Changing a nanobody against a Trichuris protein, round by round

The target is a TPR_REGION domain-containing protein from Trichuris, possibly a single domain of it.

Target sequence: MTSFTWKKRVEKQFREHAKRWLTESADDDVDEASPARATKVICLEDAVAKAARLENEAVFYVQNERYADGIKRLQEAIELRDTDARLHDMLSQIYLTRGEDFLAVQSAQRAVECSPLWSDAYQTLGRALINFGEVKLAVRSFSRAIVLNPANWEVRSEDLPWATRVLSRQPTSSREAEENGQQKSNASVVRRRDFLI

Starting nanobody, numbered sequentially along the chain: QVQLVESGGGLVQAGGSLRLSCAASGRTSSIFLMGWFRQAPGKERESVAAIEWDDDTPHYADSVKGRFTISRDNSKNTVYLQMNSLKPEDTAVYYCAALDDDEDSEYGVKAYWGQGTQVTVSS

Modelled complex:
Amino acid sequence: MTSFTWKKRVEKQFREHAKRWLTESADDDVDEASPARATKVICLEDAVAKAARLENEAVFYVQNERYADGIKRLQEAIELRDTDARLHDMLSQIYLTRGEDFLAVQSAQRAVECSPLWSDAYQTLGRALINFGEVKLAVRSFSRAIVLNPANWEVRSEDLPWATRVLSRQPTSSREAEENGQQKSNASVVRRRDFLI
Amino acid sequence: QVQLVESGGGLVQAGGSLRLSCAASGRTSSIFLMGWFRQAPGKERESVAAIEWDDDTPHYADSVKGRFTISRDNSKNTVYLQMNSLKPEDTAVYYCAALDDDEDSEYGVKAYWGQGTQVTVSS
């Protein structure tokens, strides 16, 4: 099964939350030292505010490489705001980092369903798909990302070119691929999507 | 090859309506997405609306939901953008785009763009 490594980098969709995570969110019922003690029952009355707090907690955990805790917080936030594509995209990126390719695809698919015109979600989906072995679908997803945001240089200069090289080497019905008899390489994809340090 | 031709742009007062058309010609059997994009002076090109080719599912940017409608005529390979309740901030060059499965191309998928049509909404 193919996997890829996230390169160290500031992600645009997380940078506003990363700079604010040191600021304790005000919630009269939650003390500063234990944001993890909030419950879903309390959040029902402030669902939007609670989902935002859970998202901030997830960013904090991910930045400290506590991925399981980050996943849990994102899943709790999604229960409150299931249609927020950003949450699903964040979850997919964590699964990609952990090599959980099927879960990464599922989460990224949910993100594009929630925001079908959001370029970054298709980039994430393309990365999940290529690691999952669906190279043609990955090329389609990266192509959508470029059309939706031509300024997404990372997809144009790195993701799509790499995916098309992998695709051109796959045995479709080519006589050449059958004559070579070579097993497909276990190609690796270099990832740029790191959470903030 | 796919060729896209936009029409229907023009000058209109705020609150008015325009209908853009994008006719696709050439080898159109492998198109899987068509859409409308716009670029205002000094701004990045942004998506406005798109339509899935296999089931006609439409997608809209939040800024145009409820005012714009994308549709298509399958018999003519034409996509329309009906723009109602136009605002001065809708002023832009509008582009039609298509994504096509093209196994002959270097990437296996090809993006096609029209030349653009100017929409100007005066206050």
């Amino acid at each position: 099964m193919t996997s890829f490594t996230w390169k160290k980098r500031v992600e645009k969709q997380f940078r506003e939350h990363a700079k604010r995570w040191l600021t304790e969110s005000a919630d009269d019922d939650v003390d500063e030292a234990s944001p993890a003690r909030a419950t879903k029952v309390i959040c029902l009355e402030d669902a939007v505010a609670k989902a935002a707090r859970l998202e901030n907690e997830a960013v904090f955990y991910v930045q400290n490489e506590r991925y399981a805790d980050g996943i849990k917080r994102l899943q709790e936030a999604i229960e409150l705001r299931d249609t927020d594509a950003r949450l699903h995209d964040m979850l997919s990126q964590i699964y990609l980092t952990r090599g959980e390719d099927f879960l990464a695809v599922q989460s990224a698919q949910r993100a594009v369903e929630c925001s079908p015109l959001w370029s970054d979600a298709y980039q994430t989906l393309g990365r999940a798909l290529i690691n999952f072995g669906e190279v043609k679908l990955a090329v389609r997803s990266f192509s959508r990302a470029i059309v939706l945001n031509p300024a997404n240089w990372e997809v144009r200069s790195e993701d799509l070119p790499w995916a098309t090289r992998v695709l051109s080497r796959q045995p479709t019905s080519s006589r050449e691929a059958e004559e070579n008899g070579q097993q497909k390489s276990n190609a690796s994809v270099v990832r740029r999507r790191d959470f903030l340090i | 090859q796919v060729q896209l031709v936009e029409s229907g742009g023009g000058l209109v007062q705020a609150g008015g309506s325009l209908r853009l058309s994008c006719a696709a010609s050439g080898r159109t059997s492998s198109i899987f997405l068509m859409g409308w994009f716009r670029q205002a002076p000094g701004k990045e090109r942004e998506s406005v609306a798109a339509i899935e080719w296999d089931d006609d599912t439409p997608h809209y940017a939040d800024s145009v939901k409820g005012r714009f409608t994308i549709s298509r005529d399958n018999s003519k390979n034409t996509v329309y953008l009906q723009m109602n309740s136009l605002k001065p901030e809708d002023t832009a060059v509008y582009y039609c785009a298509a994504l096509d499965d093209d196994e002959d191309s270097e990437y296996g998928v090809k993006a096609y763009w029209g030349q653009g049509t100017q929409v100007t909404v005066s206050s």

All structures here are modeled, so every effect on binding is a prediction rather than a measurement.

Round 1 changes the nanobody's Glu52, in CDR2, to Asp. This is predicted to weaken binding greatly. Glu52 forms a salt bridge with the target's Arg144, whereas the variant cannot be placed on the target reliably. Asp keeps the negative charge but is one carbon shorter, which suggests that reach matters here. The starting design remains the parent, the best design so far and the base for the next change.

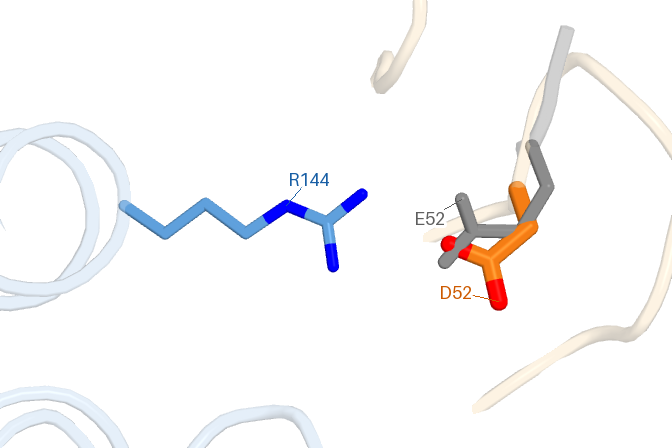
Glu52 to Asp beside the target's Arg144, with the old side chain in gray, the new one in orange and target residues in blue. In every panel, a dashed line is a polar contact in that particular model; only those that persist from model to model count as bonds in the text.

Round 2 changes Tyr107 in CDR3 to Ser, and predicted binding is improved. Tyr rests against the target's helical Thr164, while Ser only grazes Val139, Thr164 and Leu167. Lighter contact does not by itself explain a gain, though a small side chain may let the loop settle more easily. The Ser107 design becomes the parent.

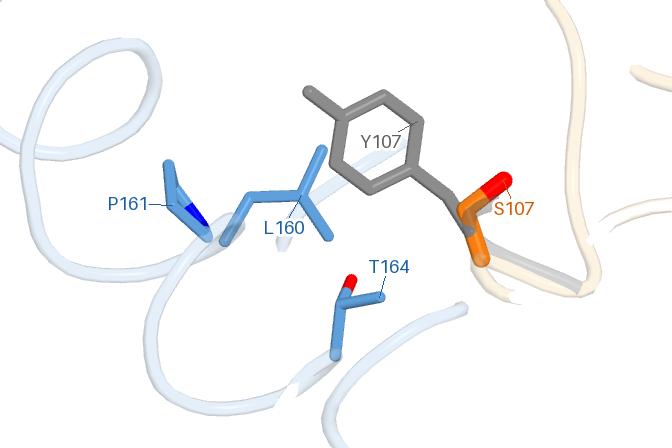
Tyr107 to Ser, with the target's Leu160, Pro161 and Thr164.

Round 3 pairs Leu33 to Glu in CDR1 with Ala50 to Met in CDR2. The variant is predicted to bind more weakly. Glu33 replaces Leu's packing against the target's Arg144 with a salt bridge, and Met50 presses on the target's Leu117, which Ala only brushes. However, the binder's Leu99 loses contact with the target's Ser143. The new contacts may not make up for disturbed packing, though either change could be responsible.

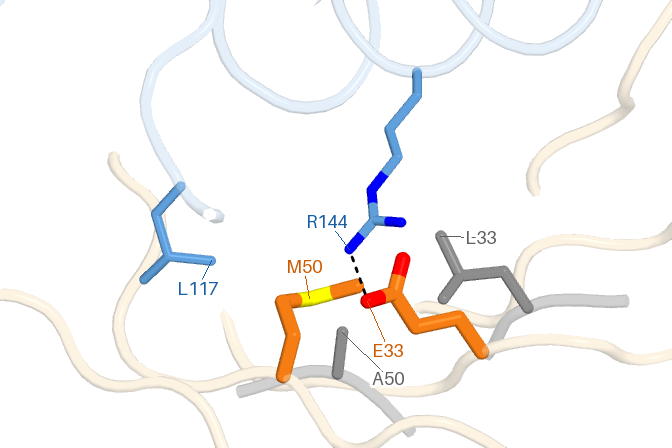
Leu33 to Glu and Ala50 to Met, with the target's Leu117 and Arg144.

In round 4, Phe32 in CDR1 goes to Leu and Ala50 to Gly. The result is a predicted loss. Phe32 lies against the target's Arg140, but Leu finds no lasting contact, and the nanobody sits differently. Gly50, like Ala, just skims the target's Leu117. Losing a flat ring against arginine is a plausible cause, although Gly may also loosen the backbone.

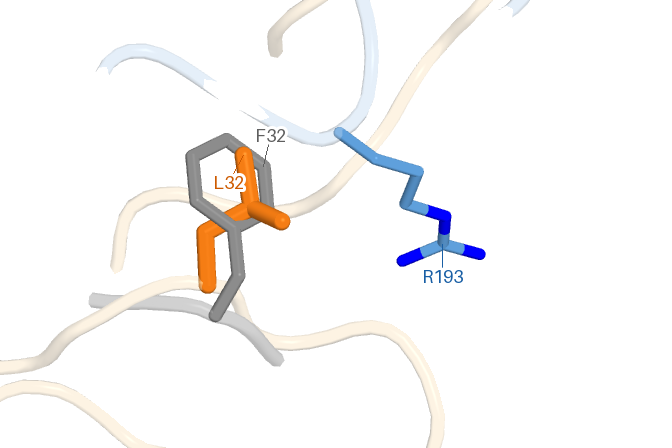
Phe32 to Leu, with the old binder laid onto the new pose and the target's Arg193 drawn.

Round 5 changes Ser107 to Trp and Val109 to Ile, both in CDR3. Predicted binding is sharply reduced. In the parent, Ser107 makes only light contact and Val109 nestles against the target's Val139, Arg140 and Ser143. The variant has no dependable docked position. Both replacements add bulk, so crowding is a reasonable guess.

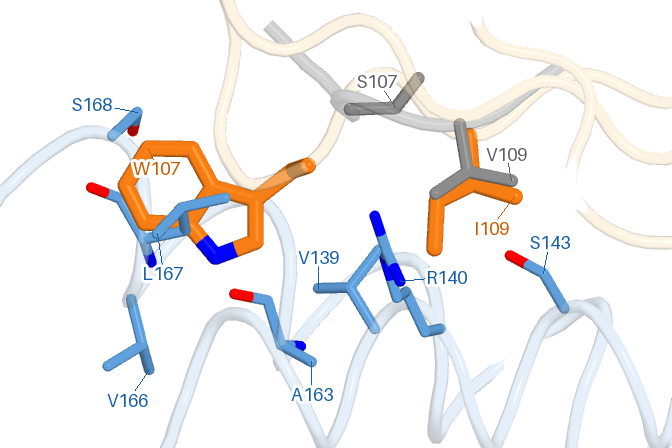
Ser107 to Trp and Val109 to Ile, with the variant laid onto the parent's pose near the target's Val139, Arg140, Ser143 and Leu167.

Round 6 takes Glu106 in CDR3 to Pro, which is predicted to weaken binding. Glu lightly touches the target's Thr164, Leu167 and Ser168, and Pro keeps only the faint contact with Thr164. Proline also restricts the backbone and removes a charge, so the cost could lie in more than those slim contacts.

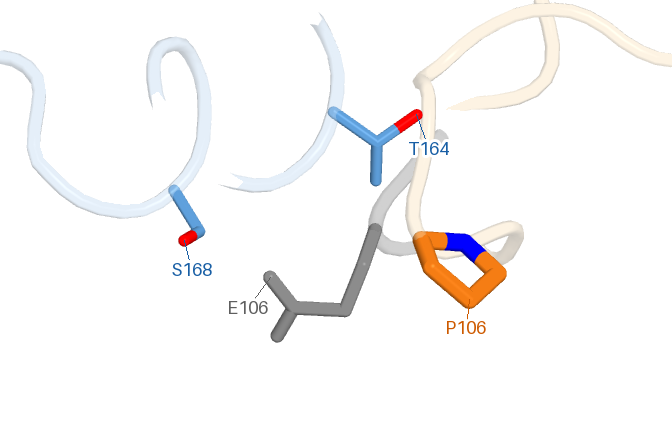
Glu106 to Pro, with the target's Thr164 and Ser168.

Round 7 changes Phe32 to Tyr, and predicted binding is reduced. Both rings lie against the target's Arg140, so the contacts do not explain the difference. The added hydroxyl may be poorly accommodated, since a polar group can be costly to shield from water without a partner.

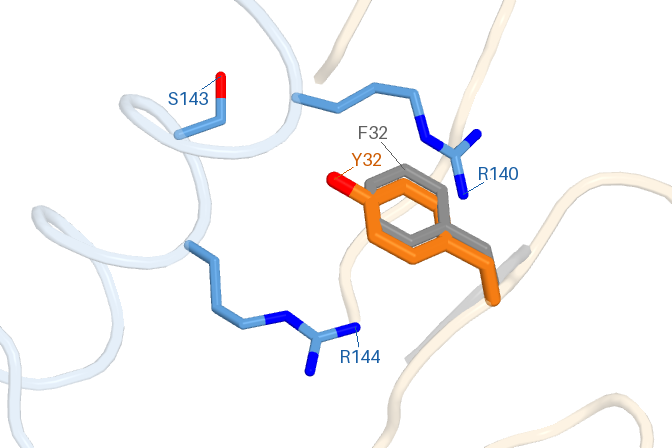
Phe32 to Tyr, with the target's Arg140, Ser143 and Arg144.

In round 8, Asp101 in CDR3 becomes Val. The design is predicted to bind more weakly. Asp101 makes a salt bridge with the target's Arg140, whereas Val holds no consistent contact and the nanobody adopts another pose. A nonpolar side chain cannot pair with arginine's charge, and that pairing probably helps position the loop.

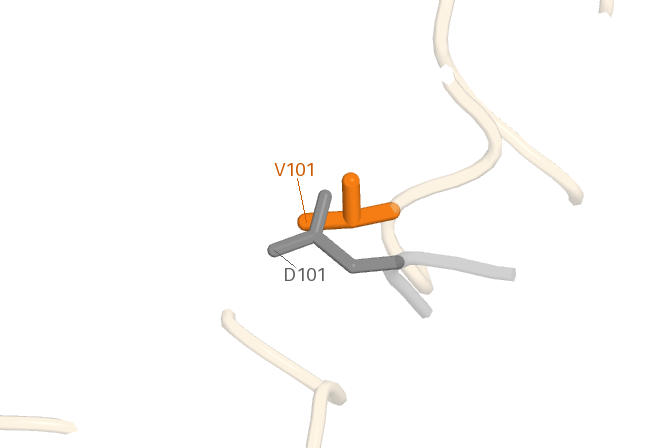
Asp101 to Val, with the old binder laid onto the new pose and no target residue close enough to draw.

Round 9 combines Leu99 to Phe, in CDR3, with Val109 to Ile. A large predicted loss follows. Leu99 normally fits against Ser143, Arg144 and Val147 on a target helix. In the variant's altered pose, Phe99 meets the target's Leu117 and Leu148 instead, and Ile109 moves from Val139, Arg140 and Ser143 to Arg144. Together, the larger side chains seem not to fit the original arrangement.

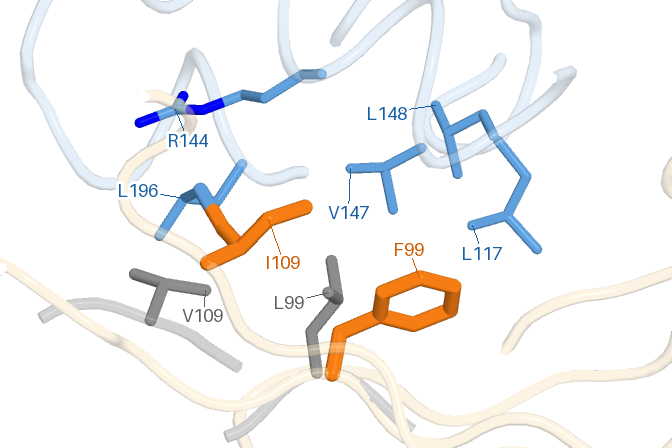
Leu99 to Phe and Val109 to Ile, with the old binder laid onto the new pose near the target's Leu117, Arg144, Val147 and Leu148.

Round 10 changes Leu33 to Phe and, in CDR3, Glu103 to Pro. The pair is predicted to strengthen binding. Phe33 keeps Leu's contact with the target's Arg144, and the neighboring Phe32 now reaches that arginine too, while the binder's Val109 gives up Ser143. Position 103 stays off the target with either residue. The rings may offer arginine a broader surface, or Pro may steady the loop, and the effects cannot be separated. Both changes join Ser107 in the new parent.

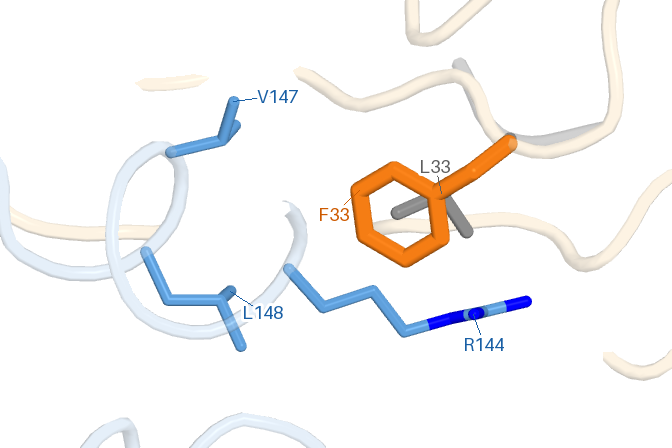
Leu33 to Phe, with the target's Arg144, Val147 and Leu148.

Round 11 changes Glu52 to Ser and Ser107 to Ala. The variant is predicted to bind much more weakly. Ser52 offers the target's Arg144 a hydrogen bond in place of the salt bridge. Ser107, which in this parent sits against the target's Thr164, gives way to an Ala that only grazes Val139, Thr164 and Leu167. The result fits a need for Glu's charge and reach, but the lost hydroxyl at 107 may contribute.

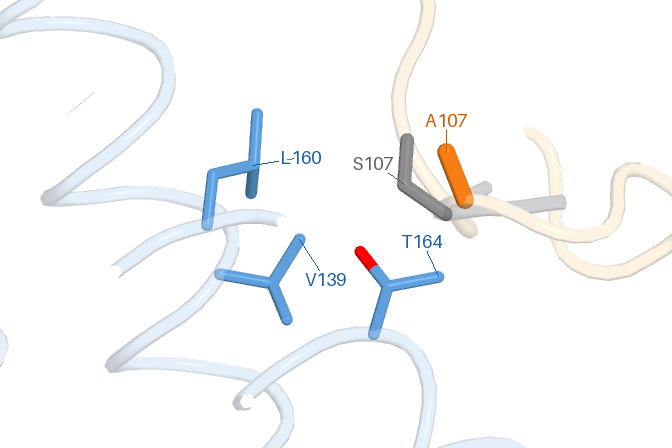
Ser107 to Ala, with the target's Val139, Leu160 and Thr164.

Round 12 changes Pro58 in CDR2 to Ala, and predicted binding is essentially unchanged. Neither residue keeps in touch with the target, and the rigidity of proline appears dispensable here. With no clear gain, the parent keeps Pro58.

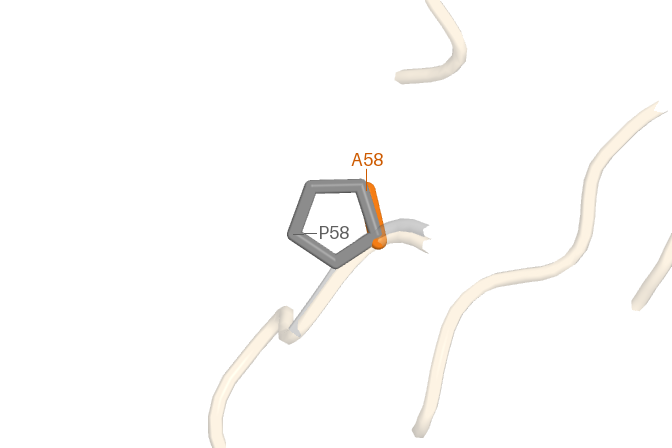
Pro58 to Ala, with the old binder laid onto the new pose and no target residue near enough to show.

In round 13, Asp101 goes to Ser, for a predicted loss. The salt bridge with the target's Arg140 becomes a hydrogen bond, and the binder's Phe32 slips away from the target's Arg144. Taken with the Val result, this suggests that position 101 needs a negative charge and that polarity alone falls short.

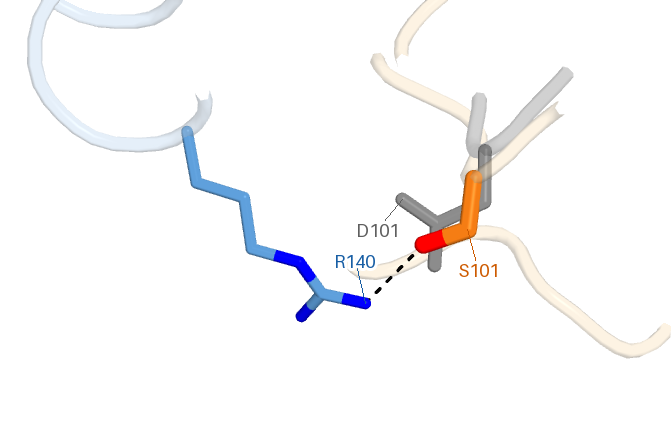
Asp101 to Ser, with the target's Arg140.

Round 14 changes Phe32 to Val and Glu52 to Lys. Predicted binding is reduced. The ring's contacts with the target's Arg140 and Arg144 disappear, as does the salt bridge to Arg144. In a different pose, Val32 rests on the target's Glu134 and Lys52 brushes Gly133. Lys would be expected to repel arginine and Val covers less surface than Phe, so either could prompt the move.

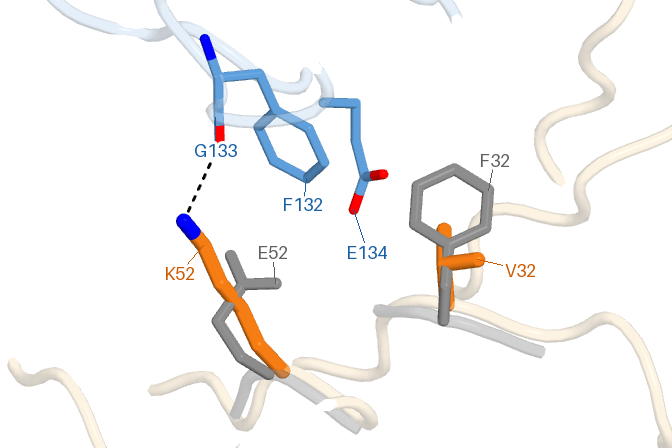
Glu52 to Lys and Phe32 to Val, with the old binder laid onto the new pose near the target's Phe132, Gly133 and Glu134.

Round 15 changes Leu99 to Lys and Ser107 to Val. This is predicted to weaken binding severely. The parent has Leu99 against the target's Ser143, Arg144 and Val147 and Ser107 against Thr164, but the variant settles into no trustworthy arrangement. Lys would put a positive charge in a partly nonpolar spot next to arginine, a likely problem, though the branched Val may also interfere.

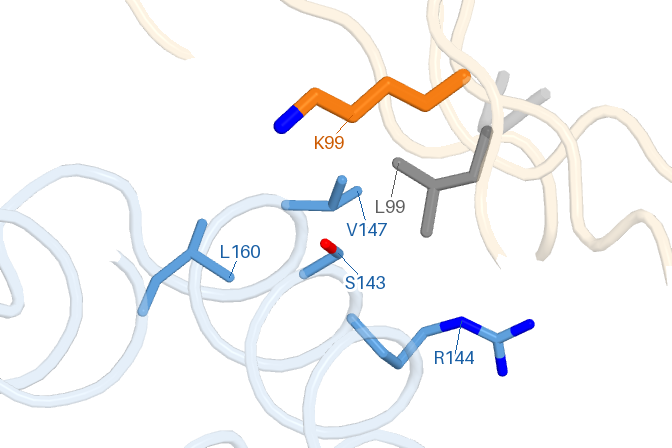
Leu99 to Lys, with the target's Ser143, Arg144, Val147 and Leu160.

Round 16 returns Phe33 to Leu and changes Val109 to Thr. The outcome is a large predicted loss. Leu33 still contacts the target's Arg144. Thr109 trades Val's contact with the target's Val139 for packing and a hydrogen bond with Ser143. Thr resembles Val in shape but is polar, so nonpolar contact may be worth more here than a hydrogen bond. Removing the ring at 33 could account for part of the drop.

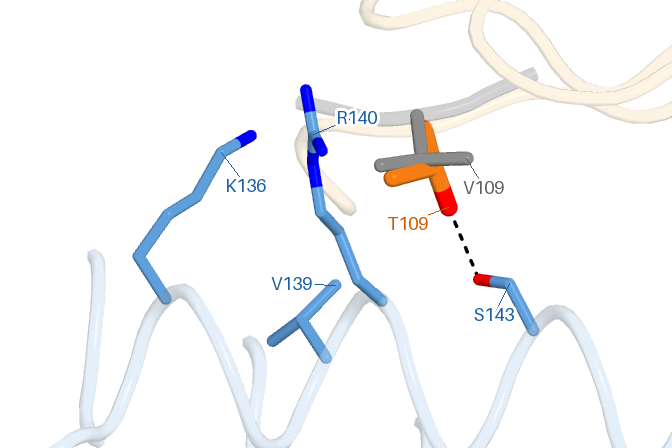
Val109 to Thr, with the target's Lys136, Val139, Arg140 and Ser143.

Round 17 changes Asp100 in CDR3 to Ala, leaving predicted binding about the same. Neither residue engages the target, and although the binder's Phe32 loses contact with the target's Arg144, there is no evident cost. Unlike its neighbor Asp101, this acid seems to contribute little. The parent stays as it is.

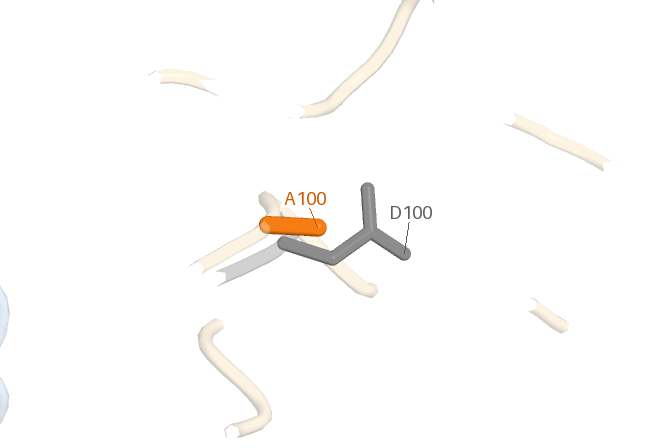
Asp100 to Ala, with no target residue close enough to draw.

Round 18 changes Phe32 to Trp and Phe33 to Tyr. Predicted binding is roughly unchanged. Trp32 keeps the contacts with the target's Arg140 and Arg144 and adds Ser143, while Tyr33 lies against Arg144 as Phe does. This pair of larger rings appears tolerated, but the extra contact brings no net benefit and neither change is kept.

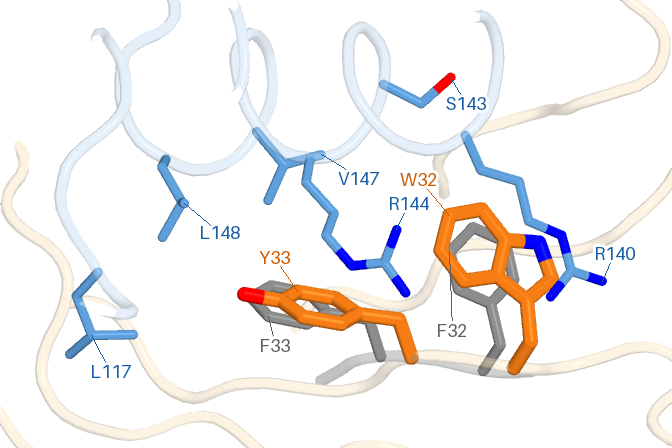
Phe32 to Trp and Phe33 to Tyr, with target residues including Arg140, Ser143, Arg144 and Val147.

The best design is the one from round 10, carrying Leu33 to Phe, Glu103 to Pro and Tyr107 to Ser. It is predicted to bind much more tightly than the starting nanobody, and its interface is modeled with confidence.

Final sequence: QVQLVESGGGLVQAGGSLRLSCAASGRTSSIFFMGWFRQAPGKERESVAAIEWDDDTPHYADSVKGRFTISRDNSKNTVYLQMNSLKPEDTAVYYCAALDDDPDSESGVKAYWGQGTQVTVSS

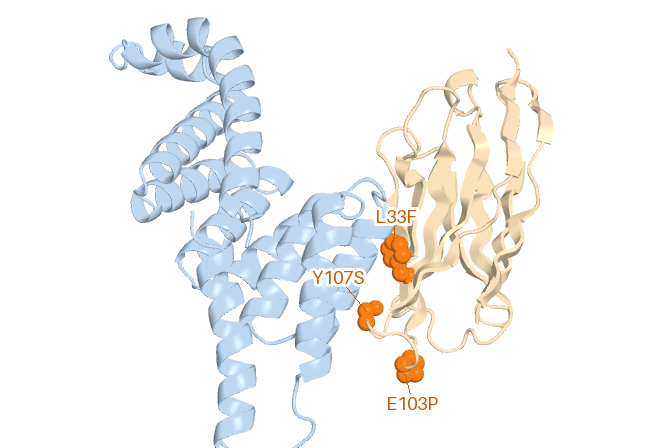
The final complex, with the target in pale blue, the binder in pale orange and side chains that differ from the start as orange spheres.

The predictions favor a binder that meets the target's helical Arg140 and Arg144 with both negative charges and flat rings. On the binder, that means Asp101 paired with Arg140 and the longer Glu52 paired with Arg144. Phe32 lies against both arginines, and Phe33 against Arg144. Trp32 with Tyr33 does about as well, but Tyr32 alone, tried in an earlier parent, is disfavored.

Around them, the predictions favor modest nonpolar side chains, with the binder's Leu99 against the target's Ser143, Arg144 and Val147, and its Val109 against Val139. Larger or more polar replacements fare badly, though always alongside a second change. Near the target's Thr164, the binder's Ser107 is preferred to Tyr and Glu106 to Pro. Pro103 comes with a predicted gain, but its own share is unknown. The binder's framework Phe37 covers the target's Val147 and Leu148, its Trp113 meets Val147, and its His59 rests on the target's loop residues Pro116 and Leu117, although these binder positions are untested.

The predictions argue against shortening Glu52, removing the charge from either salt bridge, placing Lys near Arg144, or adding bulk at binder positions 99, 107 and 109. Binder positions 58 and 100 each accept Ala with little predicted effect, and a new contact or hydrogen bond is not in itself a sign of tighter predicted binding.